# Editing a minibinder against a ChrR-like cupin domain-containing protein

Target, the ChrR-like cupin domain-containing protein: MSNAIVSKALEAIARHVGVEDSPWIPNHLFPGVEFRLLQADVKRGFHVMAGRLPGDLGVEIHRHTGPVQMFTLAGAWKYLEHEFVNRAGSYLYEPVDSVHTFHVLPGDEITETLSVVHGDTEYLDEDGKVVKRSNAALTLANYYASCEQAGVPRSNAILL

Starting binder: KKMILLMYYKNKKGKVMVKNAKIFDEEDKEEAFDELLKEVEKAIKERGEEKDAEIVYKMFELD

Folding the sequences together gives this model.
């Protein structure tokens, strides 16, 4: 009895994804953008991703259907709707239904982020209509497509 | 075994529109494809782009 319980507890171990396990790859749809996919939990509806973003990169106005936790490791970016700027060490929490327009500050610096994104990200046009979306499943599909385009093998270490 | 389908369309300017993806069991391949196709075609119709839209898909075996 107790041995079986201990055996199950020992099977629940930490999972590690290093840079060598999930290297930076170019994004198949966004020239100059690189990313590392760390986790894509489709069943629970979230993903964890690191990004390298060039200066002046803009992402159209979008809504999050779940919360987002965003860490900035280098560079600088902001939402056009707010005065604050995210720099190395910044933590940003986005509540459900937040709407904003992402912009990397101009310059030669590469902005590096790490994000935990729950639910869908709905990208909007000028009329507020959804033109594309992102979620864990789509992020994983984009990762597969990006690996294919770059001619690199998909990592076995990405947490699903 | 599990599969993943990525589908989107490009408008007449080549801009990527309405991306979606679905994970499914291989035996459900036709159903998954038809479901995503219906969603993308609806989006094309809502935008009046039936004559110019190019539908793109990619299918992968899930690791």
């Amino acid at each position: 009895m107790s041995n079986a319980i201990v055996s199950k507890a020992l099977e629940a171990i930490a999972r590690h994804v290093g840079v060598e396990d999930s290297p930076w790859i170019p994004n198949h749809l966004f020239p100059g953008v690189e990313f590392r996919l760390l986790q894509a939990d489709v069943k629970r509806g979230f993903h964890v991703m690191a990004g390298r973003l060039p200066g002046d990169l803009g992402v159209e106005i979008h809504r999050h259907t779940g919360p987002v936790q965003m860490f900035t490791l280098a560079g600088a970016w902001k939402y056009l709707e707010h005065e604050f700027v995210n720099r190395a060490g910044s933590y940003l929490y986005e509540p459900v239904d937040s709407v904003h327009t992402f912009h990397v500050l101009p310059g030669d610096e590469i902005t590096e982020t790490l994000s935990v994104v729950h639910g869908d990200t709905e990208y909007l046009d000028e009329d507020g209509k959804v033109v594309k979306r992102s979620n864990a499943a789509l992020t994983l599909a984009n990762y597969y497509a990006s690996c294919e385009q770059a001619g690199v093998p998909r990592s076995n270490a990405i947490l699903l | 075994k599990k599969m993943i389908l990525l589908m989107y369309y490009k408008n007449k300017k080549g801009k990527v529109m309405v991306k979606n993806a679905k994970i499914f069991d291989e035996e459900d391949k036709e159903e998954a494809f038809d479901e995503l196709l219906k969603e993308v075609e609806k989006a094309i119709k809502e935008r009046g782009e039936e004559k110019d839209a190019e539908i793109v898909y990619k299918m992968f075996e899930l690791d």

Every structure here is modelled, and every effect on binding is predicted from those models rather than measured.

## V16D

Suppose V16D is dropped from the panel. Would that mean missing a better binder?

Prediction: No, drop it; modelled binding declines.

The binder's V16 sits in a loop and rests against target L29. Aspartate only grazes that leucine, and binder F60 also loses contact with target E148. A charged carboxylate is probably a poor partner for this nonpolar spot. The starting design remains the running best.

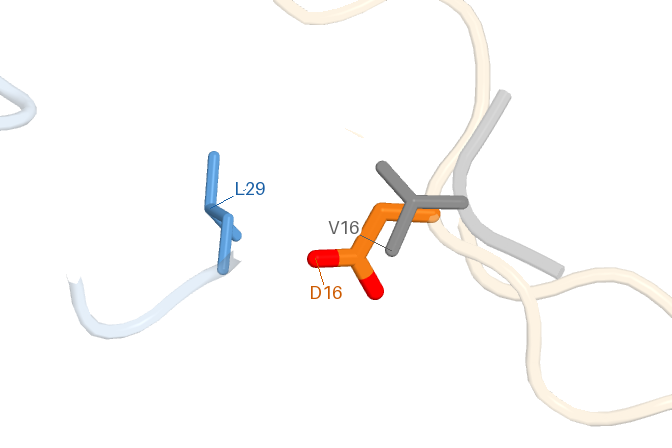
V16D beside target L29, with the old side chain gray, the new one orange and the target's residues blue. Dashes in these pictures mark polar contacts in a single prediction; the text follows the consensus of the predictions, so the two can differ.

## V18A and D63T

Hypothetically, would V18A with D63T make this binder worse or better at binding the target?

Prediction: Much worse, so neither edit is kept.

Binder V18, in strand 2, shares a backbone hydrogen bond with target V131. The binder's terminal D63 hydrogen-bonds through its backbone to target Y144 and forms a salt bridge with target R154. Threonine lacks that side-chain charge, which may matter, but the mutant cannot be placed reliably and neither edit can be singled out.

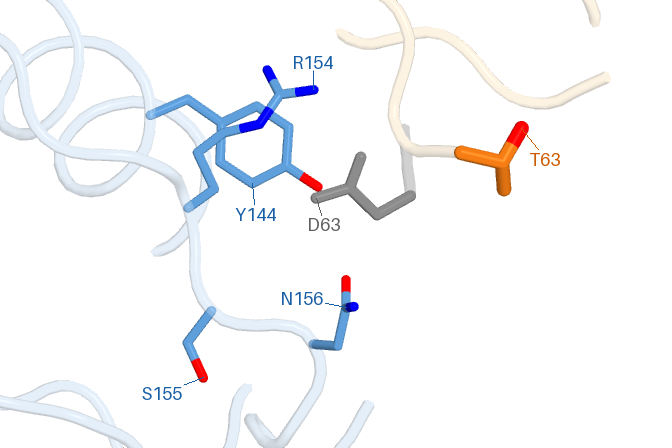
D63T laid onto the earlier design's pose, near target Y144 and R154.

## L6I and I23E

If the binder carried L6I and I23E, would its binding get stronger?

Prediction: No, it is expected to weaken sharply, and both edits are discarded.

Binder L6, in strand 1, lies against target A141, while binder I23, in strand 2, meets target V42. The mutant has no dependable bound model. Isoleucine branches closer to the backbone than leucine, and glutamate brings charge to a nonpolar contact; either could spoil the fit.

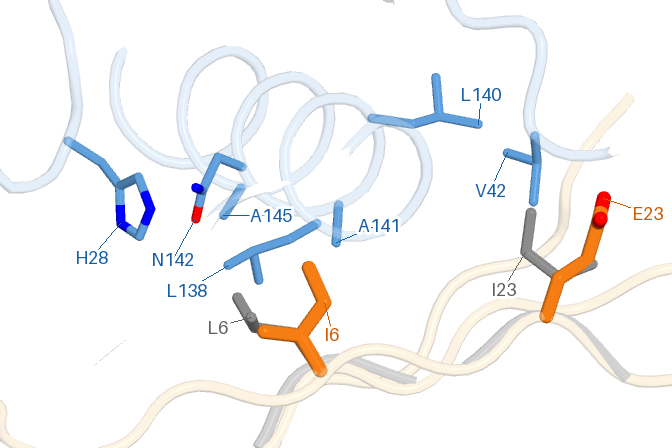
L6I and I23E overlaid on the earlier pose, with target A141 and V42.

## V18Y and E49Q

Relative to the running best, would V18Y with E49Q be expected to raise or lower binding?

Prediction: Raise it, most likely. This mutant becomes the running best.

Binder position 18 trades its backbone hydrogen bond with target V131 for light contact with target V131 and K132. Meanwhile R47, in the binder's helix, gains a hydrogen bond to that valine's backbone. Binder loop position 49 has no lasting target contact either way. The rearrangement may explain the gain, though the two edits' effects cannot be separated.

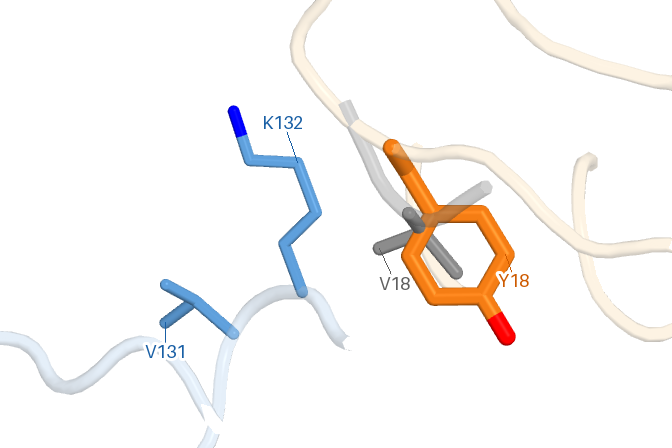
V18Y beside target V131 and K132.

## I4R and L62N

What is the expected binding outcome of I4R with L62N relative to the running best?

Prediction: Likely severely impaired, so the running best stands.

Binder I4, in strand 1, nestles against L140, A141 and Y144 on a target helix, and binder L62 reaches the same tyrosine from the terminal loop. No convincing complex emerges for the mutant. Charged arginine and polar asparagine are plausibly ill suited to covering this hydrophobic patch.

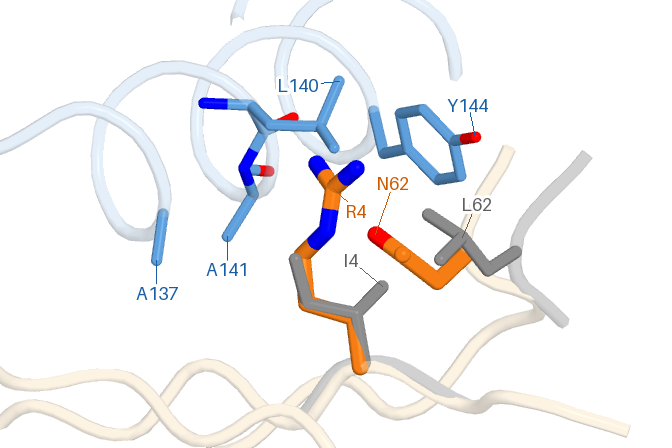
I4R and L62N superimposed on the earlier pose, with target L140, A141 and Y144.

## N20V and K51D

Is binding diminished in the mutant with N20V and K51D?

Prediction: No; computed binding is enhanced, and both edits join the running best.

Binder position 20, in strand 2, only brushes target L138 before and after, and binder loop position 51 makes no consistent target contact. The contacts do not explain the gain. Valine's preference for strands might steady the binder, but the charge reversal could also contribute.

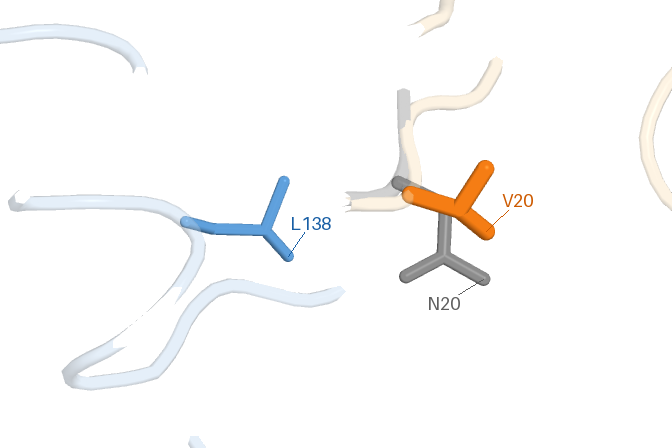
N20V beside target L138.

## L62E

Would leaving L62E off the panel mean missing a better binder?

Prediction: No, leave it off; modelled binding falls steeply.

In the running best, binder L62 leans on target Y144 and L159. With glutamate there, the binder's placement becomes uncertain. This lone edit suggests that the terminal loop needs a nonpolar side chain here, probably because taking a carboxylate out of water is costly.

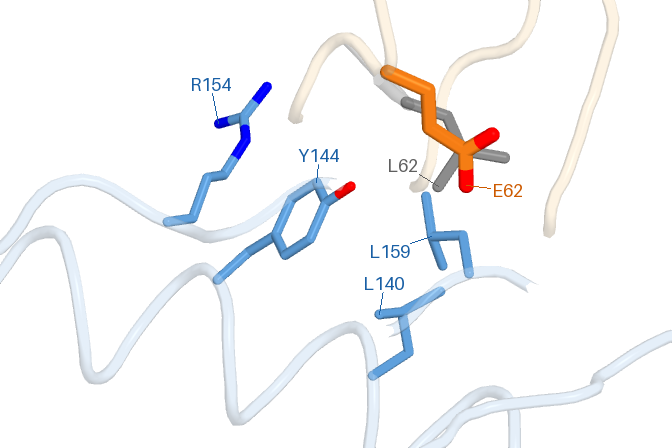
L62E laid onto the earlier pose, near target Y144 and L159.

## L6I and F60A

Would L6I with F60A make the binder worse or better at binding?

Prediction: Far worse, and neither is carried forward.

Binder F60, in strand 3, spreads its ring over target Y144, A145 and E148, while binder L6 covers nearby target A141. Alanine removes the ring and could leave a gap, but there is no trustworthy complex to confirm this. L6I again comes with a partner, so its own effect is unknown.

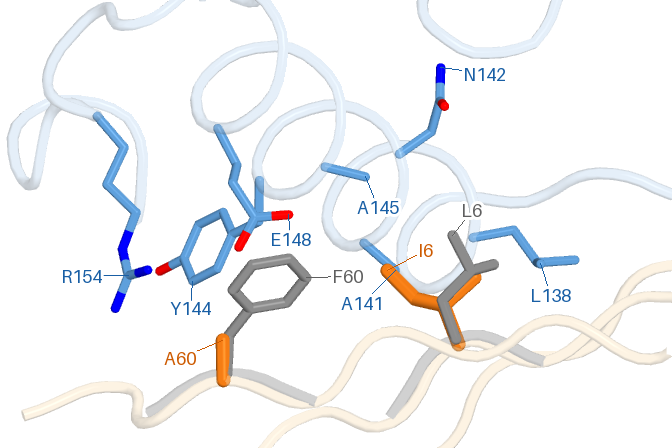
F60A and L6I overlaid on the earlier pose, with target A141, Y144, A145 and E148.

## E61Q

If the binder carried E61Q, would it bind more strongly?

Prediction: No, binding is expected to weaken instead, so glutamate stays.

Binder position 61, in strand 3, hydrogen-bonds to target R154 through its backbone with either side chain, and binder V16 even gains contact with target L29. These contacts do not account for the decline. One possibility is a lost longer-range attraction between glutamate and the arginine.

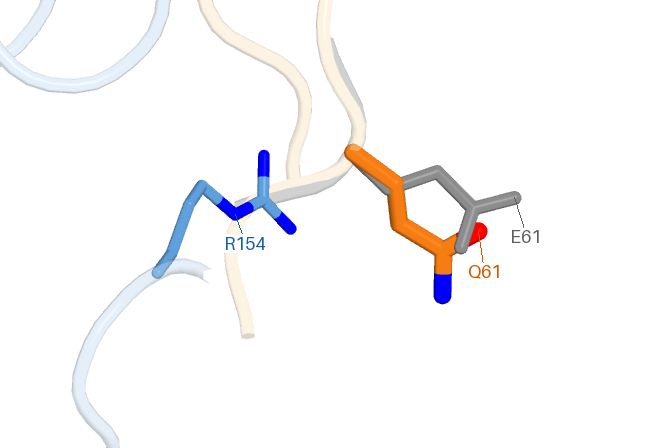
E61Q beside target R154.

## L6D and D63N

Would L6D with D63N be expected to raise or lower binding relative to the running best?

Prediction: Lower it greatly, most likely. Both edits are set aside.

Before the edits, binder L6 touches target A141, and the backbone of binder D63 hydrogen-bonds to target Y144. The mutant's contacts are too uncertain to read. Aspartate would put charge against a methyl group, while asparagine removes a charge near target R154, and either could hurt.

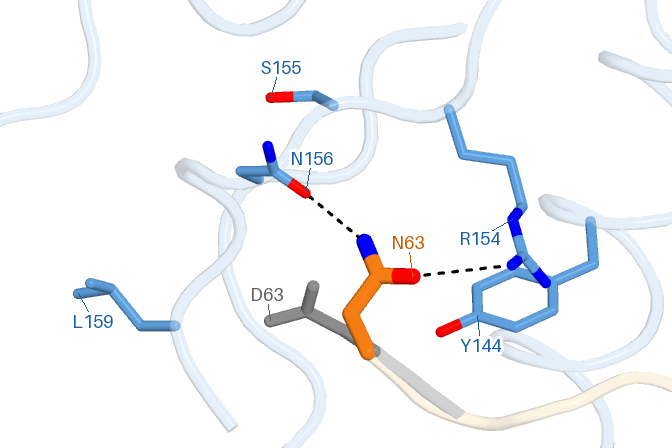
D63N with target Y144, R154 and N156.

## K19Q and V20P

How is binding expected to compare with the running best after K19Q and V20P?

Prediction: Likely impaired, so the running best is unchanged.

In the binder's strand 2, Q19 keeps lysine's contacts with target K132 and L138, but P20 loses valine's light touch on that leucine. Binder V16 also loses a backbone hydrogen bond to target K132. New contacts, binder Y18 against target K132 and a salt bridge from binder K15 to target E60, apparently do not compensate. Proline lacks a backbone NH and may disturb the strand, though its effect is not isolated.

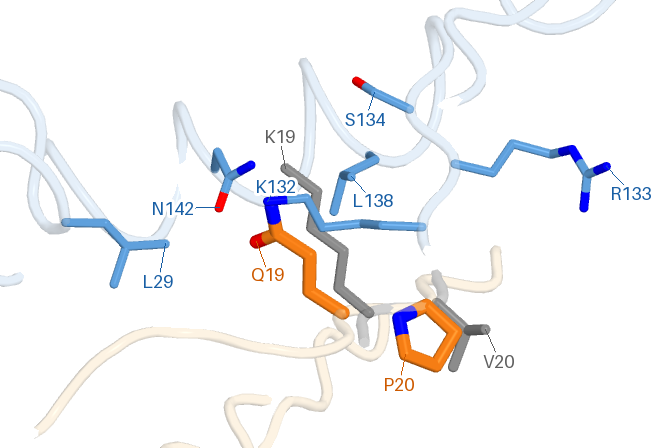
K19Q and V20P near target K132 and L138.

## R47N and K58N

Is binding diminished in the mutant carrying R47N and K58N?

Prediction: Yes, heavily diminished in the model, and neither edit is retained.

Binder R47 lies against target V131 and hydrogen-bonds to its backbone. Binder K58, in strand 3, touches target H28 and A145 and forms a salt bridge with target E148. The mutant finds no well-defined placement. Short, neutral asparagine may lack the reach or charge needed at one or both sites.

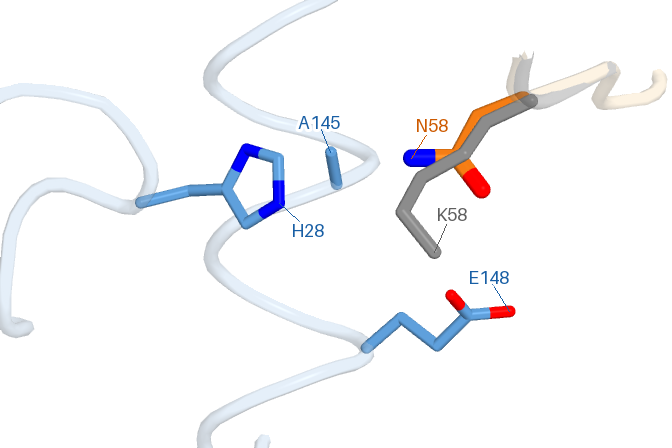
K58N superimposed on the earlier pose, with target H28, A145 and E148.

## F60V

If F60V is dropped from the panel, is a better binder missed?

Prediction: No, drop it; computed binding declines sharply.

This time the binder's ring over target Y144, A145 and E148 is the only thing changed, and that is enough to leave the complex unresolved. Valine is hydrophobic and suits strands, so those qualities alone seem insufficient. It is probably too short to cover this stretch of helix.

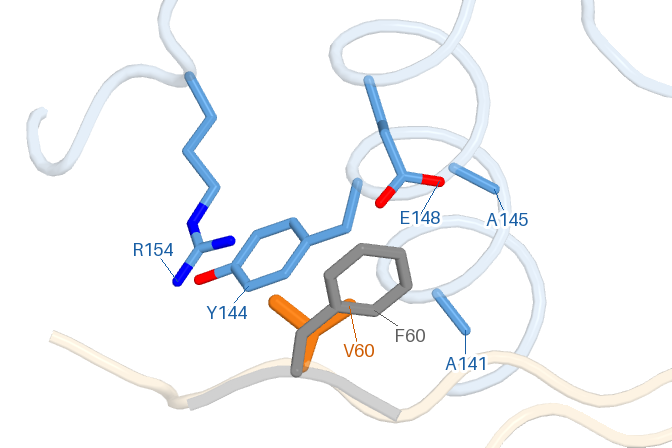
F60V laid onto the earlier pose, near target Y144, A145 and E148.

## A21K and F60W

Hypothetically, would A21K with F60W make binding worse or better?

Prediction: Much worse, leaving the running best in place.

The binder's small A21, in strand 2, sits against target L138, and its F60 covers target Y144, A145 and E148. Both replacements are larger, and lysine adds charge. Crowding is plausible, but without a reliable complex or separate mutants, tryptophan itself cannot be ruled out as an option.

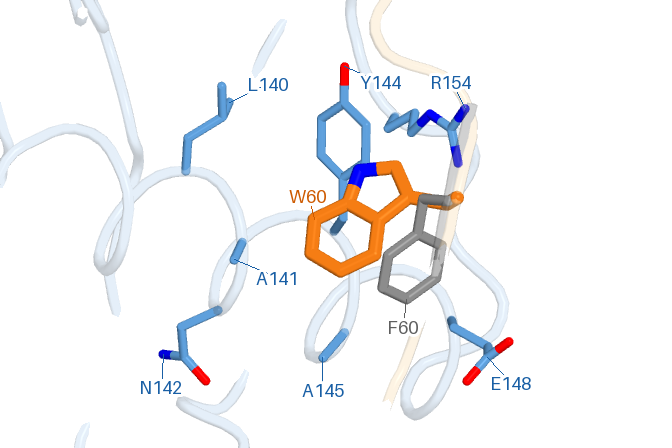
F60W overlaid on the earlier pose, with target Y144, A145 and E148.

## K19Y

If the binder carried K19Y, would its binding get stronger?

Prediction: Yes, it is expected to get much stronger. K19Y joins the running best.

Binder Y19 preserves lysine's contacts with target K132 and L138 and adds target L29. Binder L6 and V16 also close in on that leucine, and binder Y18 settles against target K132. In exchange, binder V16 loses its backbone hydrogen bond to target K132, and binder K58 leaves target A145. The broad ring probably completes a hydrophobic cluster around target L29 that outweighs these losses.

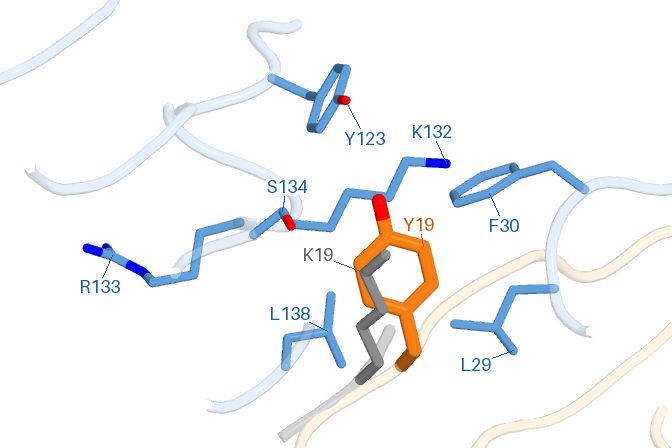
K19Y among target L29, K132 and L138.

## Y8Q

Relative to the running best, would Y8Q be expected to raise or lower binding?

Prediction: Lower it, most likely, so tyrosine stays.

Binder Y8, in strand 1, rests on target H28 and L29 and hydrogen-bonds to the histidine. Glutamine only skims both, and binder L6 loses target L29 too. Binder Y18 and K58 gain contact with target V131 and A145 respectively, but this seems a poor exchange for the ring's packing and hydrogen bond.

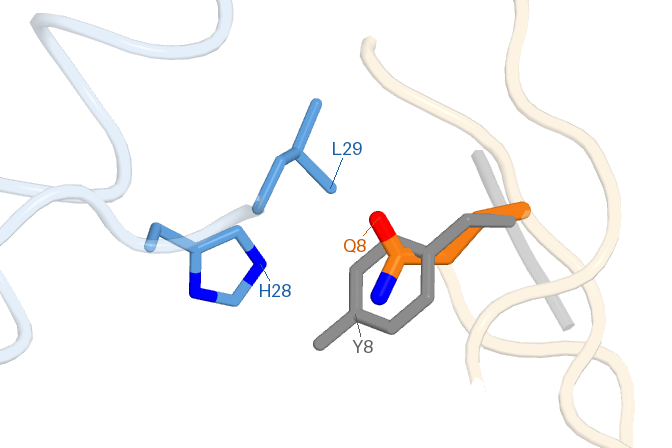
Y8Q beside target H28 and L29.

## The overall best: V18Y, K19Y, N20V, E49Q and K51D

Final binder: KKMILLMYYKNKKGKVMYYVAKIFDEEDKEEAFDELLKEVEKAIKERGQEDDAEIVYKMFELD

This design is predicted to bind far better than the starting one, and its interface is modelled with confidence.

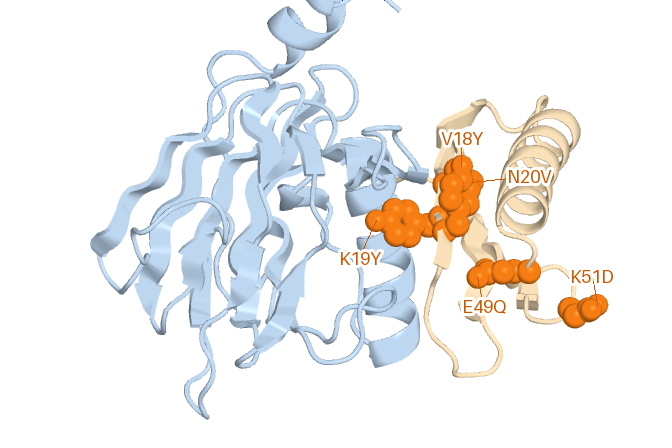
The whole final complex, with the target pale blue, the binder pale orange and the side chains that differ from the start as orange spheres.

## What this target wants from a binder

Along the target helix from L138 to E148, the predictions favor nonpolar cover: aliphatic side chains at binder I4, L6 and L62, phenylalanine at position 60, and perhaps a small residue at 21. Binder I23 extends this cover to target V42. Around the target's H28 and L29 loop, they favor binder tyrosines at 8 and 19, supported by nonpolar V16.

At the edges, the favored design pairs binder K58 with target E148, binder E61 and D63 with target R154, and binder R47 with the backbone of target V131. Binder Y18 and V20 are worth keeping, although each arrives with a second edit.

The predictions most clearly discourage acidic residues at binder positions 16 and 62, shrinking F60, and glutamine at 8 or 61. Paired edits also caution against charge at binder positions 4, 6, 21 and 23, proline in strand 2, and shortening R47 and K58 together.